The target was 8-oxo-dGTP diphosphatase from Roseobacteraceae.

Target sequence: MLFLGEDLLVIRRDHTAGIPWPGYLDFPGGGREAGESPEACALRETREEVGLDLPEDALIWRHRHGQAWFFAAHLPAERVGDVSFGDEGYGWQLMPPQEYAAREDAIPHFRALLSAYLSGRP

Starting minibinder sequence: FKKPWEDLTPGEQREALRVIKGKAAENERKMREARSDEEFRRAFEGLLDDSAEFLSDHGASLNQ

Modelled complex:
């Protein structure tokens, strides 16, 4: 979950993808490469998908569920001009976190992760 | 339903999404109504467990 200022950077999933949640709102991310740490993967995928370089210390929140890792990171709102969206997906937008939480096309596990992060609960 | 997502018919895909969204909605309600951190966490973890199982059943994972 990447924030630019107070808003989330959200990616629209491809409708023609052979994976669940076609056309739903997603966050930057992807599968780990061989020998890659979860943190390194998050930084690499963010750069690949939206063109933003995150320092590793920007990953201020992490949650592991089985083999999956989730992170929260914040950049200044000014970094919106640095976004360079890659070839995957249907585009990107900034979205208030409260809007993402209310949308029917938000992926349920990301909506839950966002709620847990914003609540500050362990 | 342990099939790759693309092997499901459009009807099967719609039903699968309906089922997982219903499970998620119930756990999200429990998160909103939780009276303790333990109740909140239990519902949150349950939602993630359900989502992981659903995705695994269709050849995907939470990071995809």
């Amino acid at each position: 979950m990447l924030f630019l200022g107070e808003d989330l950077l959200v990616i629209r999933r491809d409708h023609t993808a052979g994976i669940p949640w076609p056309g739903y709102l997603d966050f930057p991310g992807g599968g780990r490469e061989a020998g890659e740490s979860p943190e390194a993967c998050a930084l690499r995928e963010t750069r690949e998908e939206v063109g933003l370089d995150l320092p590793e210390d920007a990953l201020i929140w992490r949650h592991r569920h089985g083999q999956a890792w989730f992170f929260a990171a914040h950049l200044p709102a000014e970094r919106v001009g640095d976004v360079s969206f890659g070839d995957e997906g249907y585009g990107w937008q900034l979205m208030p976190p409260q809007e993402y939480a209310a949308r029917e096309d938000a992926i349920p596990h990301f909506r839950a992760l966002l709620s847990a992060y914003l609540s500050g609960r362990p | 339903f342990k099939k790759p997502w693309e092997d499901l018919t459009p009807g099967e895909q719609r039903e699968a999404l309906r089922v997982i969204k219903g499970k998620a909605a119930e756990n999200e309600r429990k998160m909103r109504e939780a009276r303790s951190d333990e109740e909140f966490r239990r519902a949150f973890e349950g939602l993630l467990d359900d989502s992981a199982e659903f995705l695994s059943d269709h050849g995907a994972s939470l990071n995809q």

All structures and binding effects described here were predicted by computation, and none was measured in an experiment.

The first design added F40W, R41E and S61D to the starting binder, which served as the template, and the set was predicted to be neutral. In the binder's second helix, W40 lay against the target's A116 and R121 as F40 had, suggesting room for a larger ring. R41E removed a marginal contact with target P122, loop position 61 stayed free of the target, and binder S36 lost its backbone hydrogen bond to target R121. The mutations were not kept.

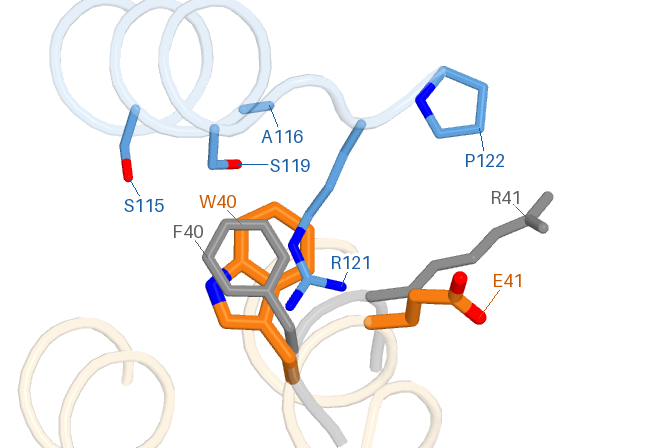
F40W and R41E near target A116, R121 and P122, with old side chains in gray, new ones in orange and target residues in blue. Only one of the repeated predictions is pictured each time, with dashes for its possible hydrogen bonds; the description keeps to bonds found in a majority of the models.

With M31I, S36E and E45Y, the binder was predicted to bind much worse. In the template, M31 had rested on target A112, while the S36 backbone and E45 had hydrogen-bonded to target R121 and H65, respectively. A bulky tyrosine may have been a poor substitute for a carboxylate beside histidine, but the complex could not be modelled reliably.

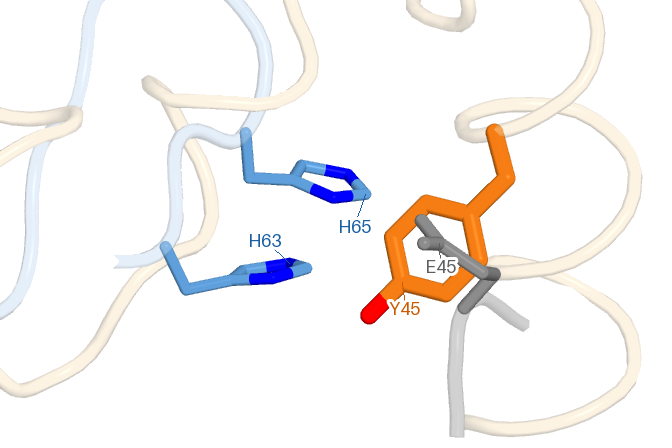
E45Y overlaid on the template's pose, beside target H63 and H65.

F40Y, L48Y and N63S were predicted to be damaging. Binder L48 had sat among target H65, H109 and L113, where tyrosine may have been too large. F40Y added a hydroxyl to the ring facing target A116, and binder N63 had only grazed the target. The new contacts were uncertain.

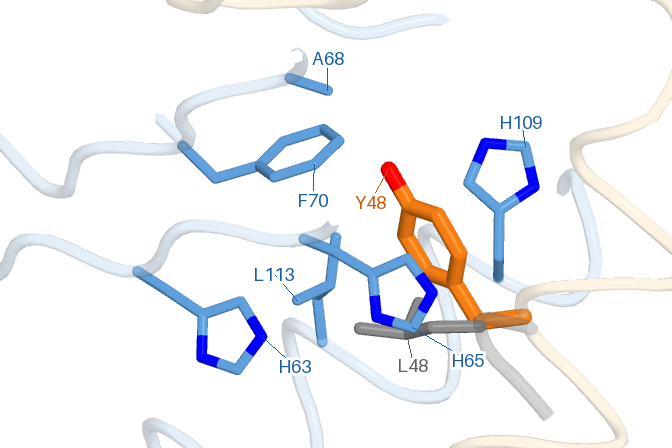
L48Y among target H63, H65, H109 and L113.

The design carrying E6D, F40E and L55I was predicted to bind worse. It had no dependable placement, but F40E put a charge where a ring had covered target A116 and R121, plausibly sacrificing nonpolar packing. L55I also reshaped a side chain that had met target P20.

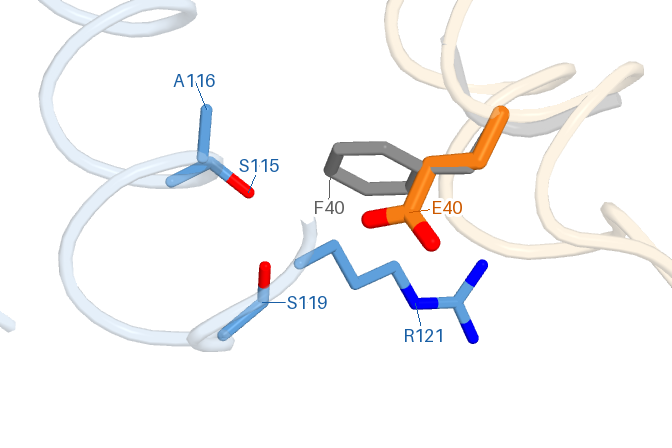
F40E overlaid on the template's pose, near target A116 and R121.

Together, E28K, L48V and S51L were predicted to be strongly deleterious. E28, in the binder's first helix, had formed a salt bridge with target R111, which lysine would be expected to repel. The other mutations shortened one side chain and enlarged another beside target H109. No clear binding mode emerged to separate these effects.

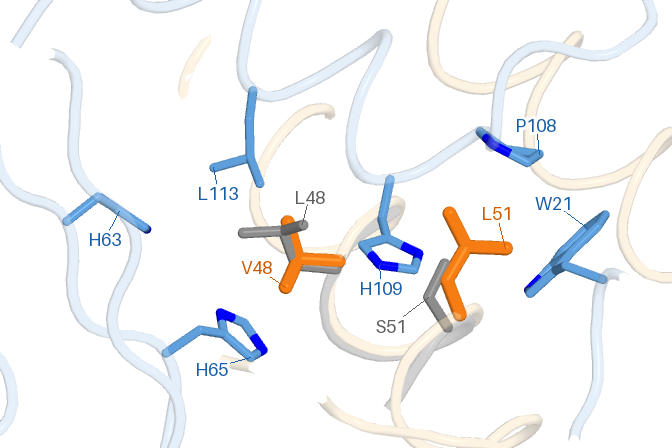
L48V and S51L overlaid on the template's pose, around target H65, H109 and L113.

A24R, E28M and F40W were predicted to be very damaging. The binder's position was unresolved, but F40W had been tolerated in the first design, so suspicion fell on the other two. Arginine may have crowded target P108, where the small A24 had fitted, and methionine could not form the salt bridge to target R111.

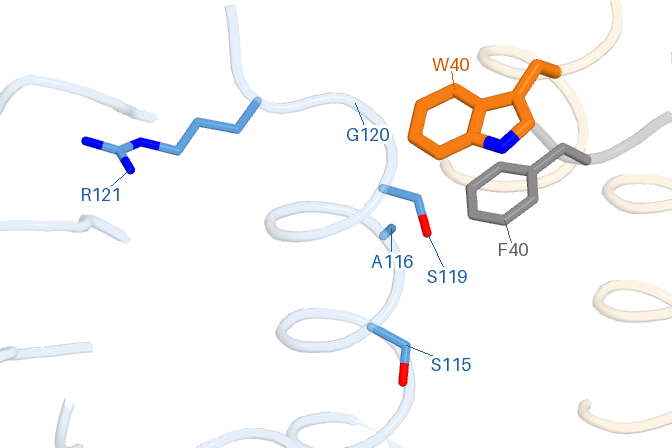
F40W beside target S115, A116, S119 and R121.

A design with E28K, D37N and L62F was predicted to bind far worse. It removed the acids that had paired with target R111 and R121, and enlarged a loop leucine nestled among target H65, A68, F70 and H109. Lost charge pairing or crowding could have been responsible, though there was no trustworthy structure to check.

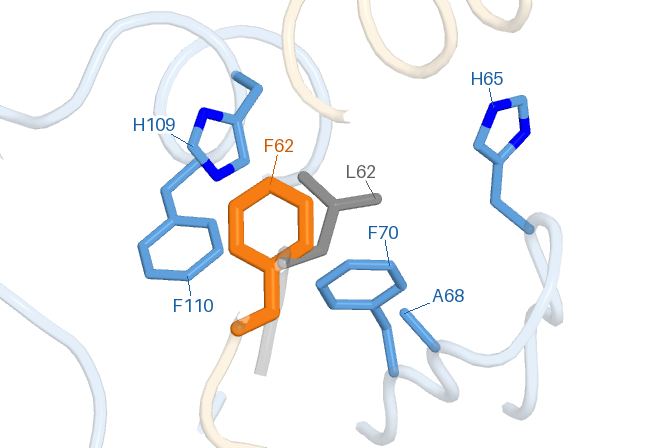
L62F among target H65, A68, F70 and H109.

The combination of A24P, A34G and E45D was predicted to be highly deleterious. Proline probably disturbed the first helix where it faced target P108, glycine may have loosened the loop between the helices, and aspartate shortened the side chain that had reached target H65. The resulting interface was undetermined.

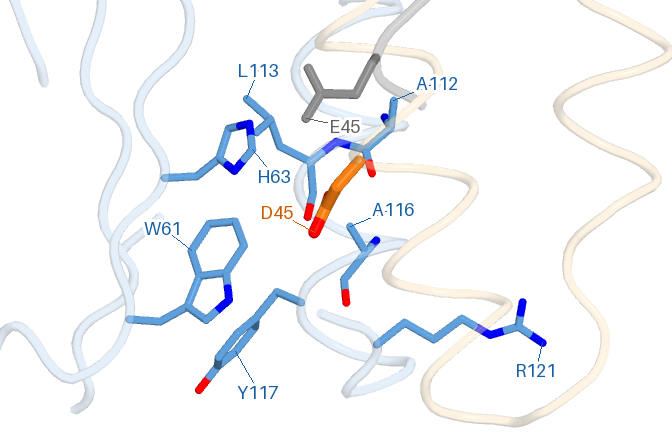
E45D overlaid on the template's pose, with target W61, H63 and L113.

L48I, L55P and Q64G gave a design predicted to bind much worse. Although it could not be placed with confidence, proline likely distorted the second helix where L55 had met target P20, and isoleucine branched differently from the leucine beside target H109 and L113. Binder Q64 had made no lasting contact.

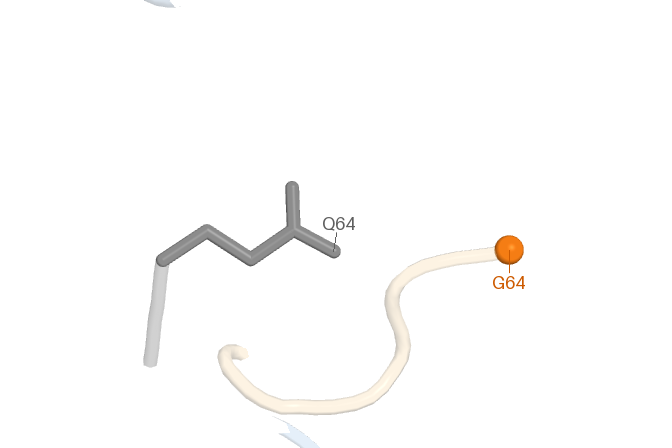
Q64G overlaid on the template's pose, with no target residue close enough to draw.

Introducing L17K, A24E and F44L was predicted to be severely damaging. Charges replaced the nonpolar groups through which binder L17 and A24 had touched target W21 and P108. F44 had spanned target H63, A112, L113 and A116, a patch that leucine might cover less fully. The new arrangement remained uncertain.

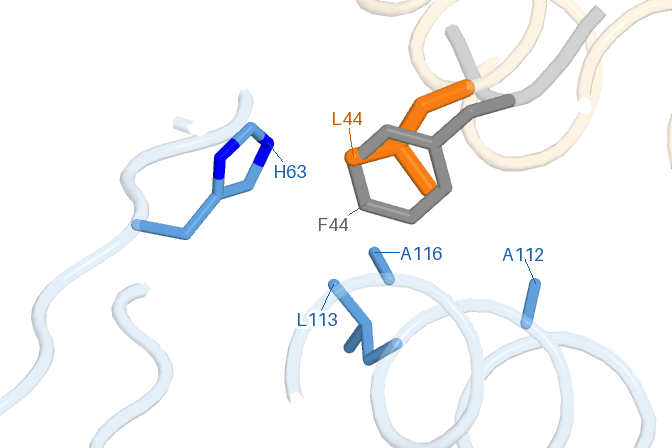
F44L facing target H63, A112, L113 and A116.

With E28A, F54Y and L55Q, the design was predicted to bind far worse. Alanine could not pair with target R111, and the other mutations added polar groups where F54 had lain on target P20 and W21, and L55 on P20. Those rings probably favored nonpolar partners, though no reliable complex was obtained.

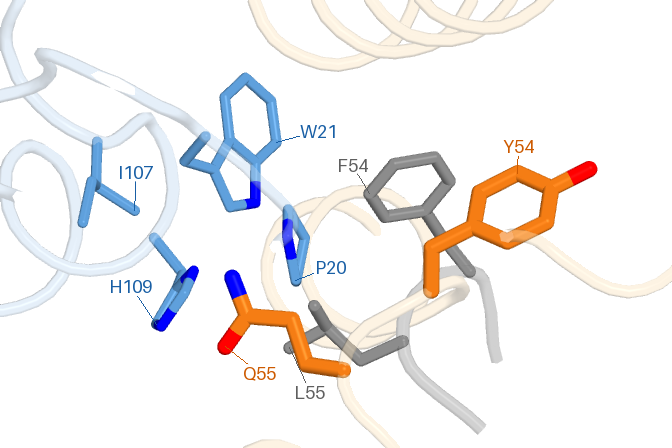
L55Q and F54Y near target P20, W21 and H109.

S36A, R41Y and F44A were predicted to be strongly deleterious. The binding mode was unclear, but trimming F44 to a methyl group seemed the likeliest cause, since it would uncover target A112, L113 and A116. Binder S36 had bonded through its backbone, and R41 had only brushed the target.

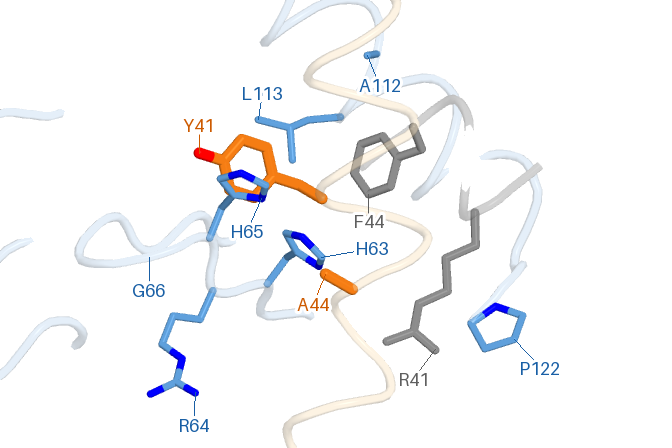
R41Y and F44A overlaid on the template's pose, near target H63, A112, L113 and P122.

The design carrying F1N, E6K and D57N was predicted to bind much better and became the template. Binder positions 1 and 57 had no persistent target contact before or after, and K6 skimmed target G18 as E6 had. Elsewhere, binder Q64 gained a hydrogen bond between its backbone and that of target G30. Removing two acids and adding a base may have helped electrostatically, but the contacts did not explain so large a gain.

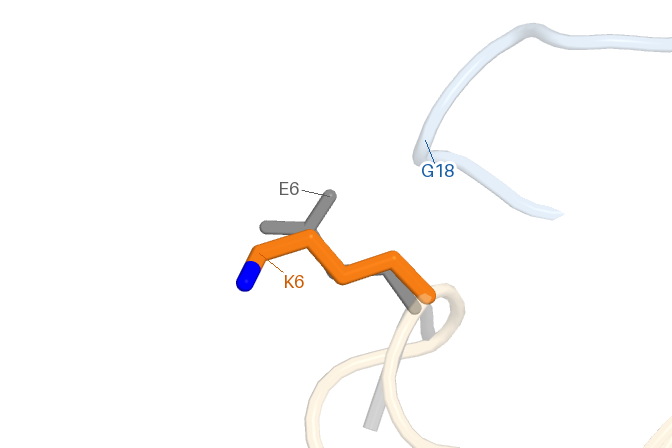
E6K beside target G18.

On this new template, K6N, F54M and L55P were predicted to be very damaging. M54 kept the contact with target P20 but lost W21, P55 scarcely reached P20, and position 6 still grazed target G18. The binder shifted, and its W5, K21 and L62 lost contacts with target P22, E104 and F70, respectively. This suggested that the end of the second helix helped seat the wider interface.

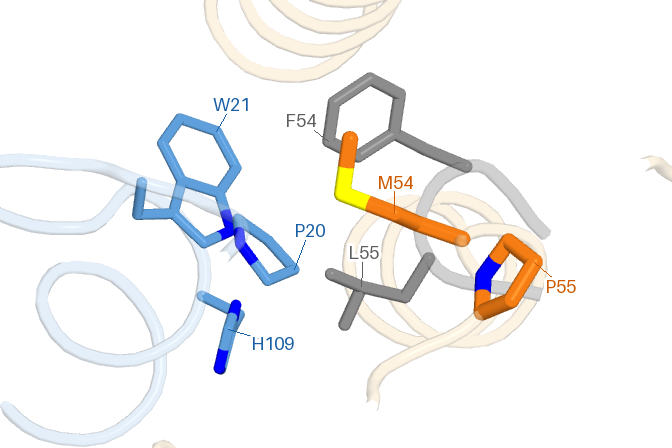
F54M and L55P near target P20, W21 and H109.

E28D, F44R and A60V produced a design predicted to bind far worse. D28 retained the salt bridge to target R111, though not the packing against it, and V60 still met target P20. R44 kept target H63 and hydrogen-bonded to the backbone of target P122, but abandoned A112, L113 and A116, probably a poor exchange for nonpolar burial. The bond from binder Q64 to target G30 also disappeared.

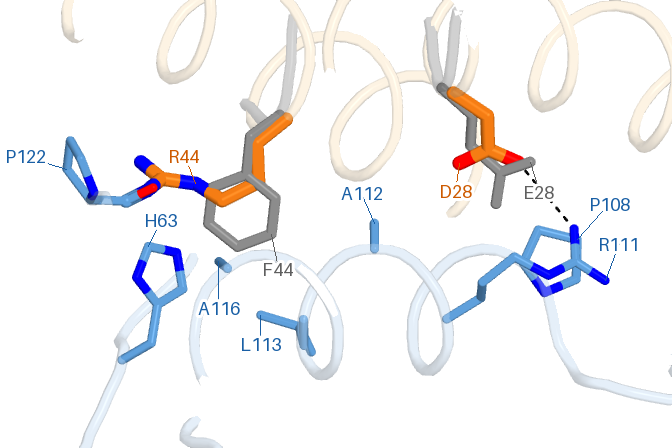
F44R and E28D with target H63, R111, A112, L113, A116 and P122.

The set K6S, F40M and F44R was predicted to be highly deleterious. It removed both rings that had shared target A116, and a flexible methionine and a charged arginine presumably covered that surface poorly. Their own contacts could not be established.

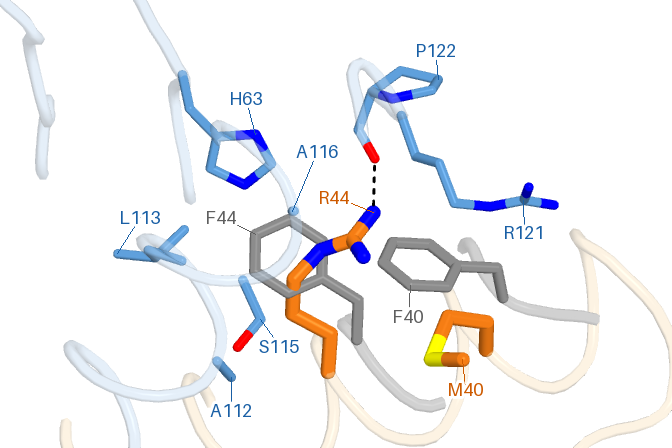
F44R and F40M near target H63, L113, A116 and R121.

With A34G, F44Q and L47R, the binder was predicted to bind much worse. F44 and L47 had both leaned on target A112, with L47 also touching target H109. Polar replacements would be costly to bury there, although the modelled complex was too uncertain to confirm this.

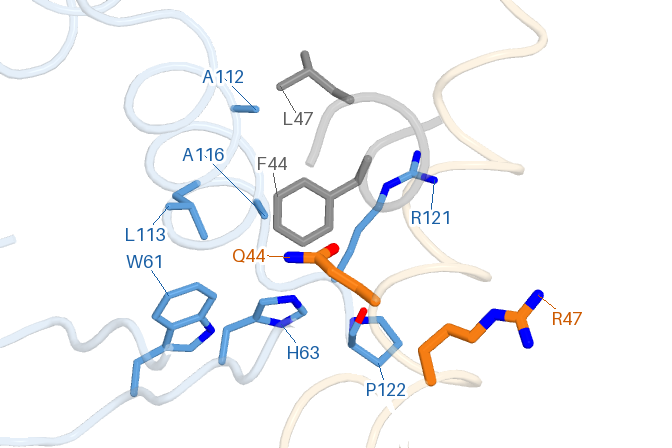
F44Q and L47R overlaid on the template's pose, near target H63, A112, L113 and A116.

N27L, E38A and S61D were predicted to be beneficial and were kept. None of these positions held a steady target contact before or after, and binder Q64 lost its bond to target G30, so the contacts offered no explanation. Leucine and alanine may have stabilized the first and second helices, respectively, but neither mutation was tested alone.

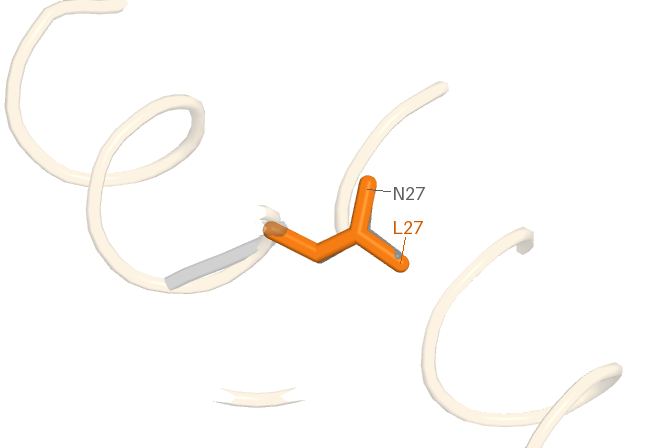
N27L, with no target residue close enough to draw.

This last design was the best overall. It carried F1N, E6K, N27L, E38A, D57N and S61D, had a confidently modelled interface, and was predicted to bind far better than the starting binder.

Final sequence: NKKPWKDLTPGEQREALRVIKGKAAELERKMREARSDAEFRRAFEGLLDDSAEFLSNHGADLNQ

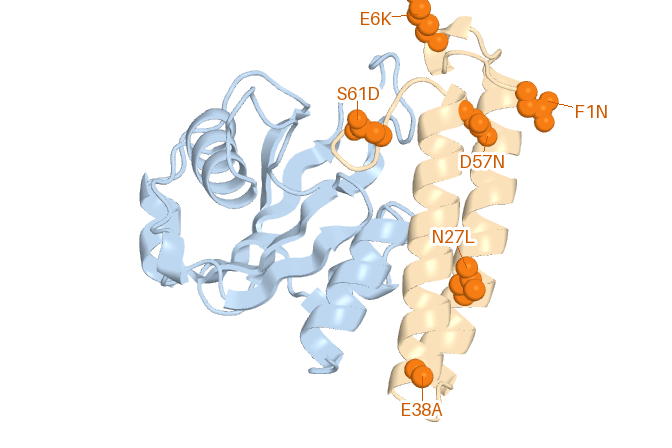
The whole final complex, with the target in pale blue, the binder in pale orange and side chains that differ from the start as orange spheres.

The predictions favored a binder that kept two nonpolar faces intact. On one, aromatic F40 and F44, with M31, L47 and L48, covered the target helix around H109, A112, L113 and A116, while small A24 and S51 fitted against target P108 and H109. On the other, binder W5, L17, I20, F54 and L55 surrounded the target loop bearing P20 and W21. Binder L62 added packing on target A68 and F70. Polar contacts came from acids at 28 and 37 opposite target R111 and R121, from E45 and D49 opposite target H65, and from K21 opposite target Y24 and E104.

Designs were predicted to bind worse when they included smaller or polar residues at 44, replacements for A24, E28, L48, F54 or L55, or proline within a helix, whereas tryptophan at 40 could be tolerated. Because mutations always came in groups, these preferences remained inferences. Both predicted gains came from positions with little or no target contact, so the predictions favored preserving the nonpolar faces and salt bridges while varying the residues outside them.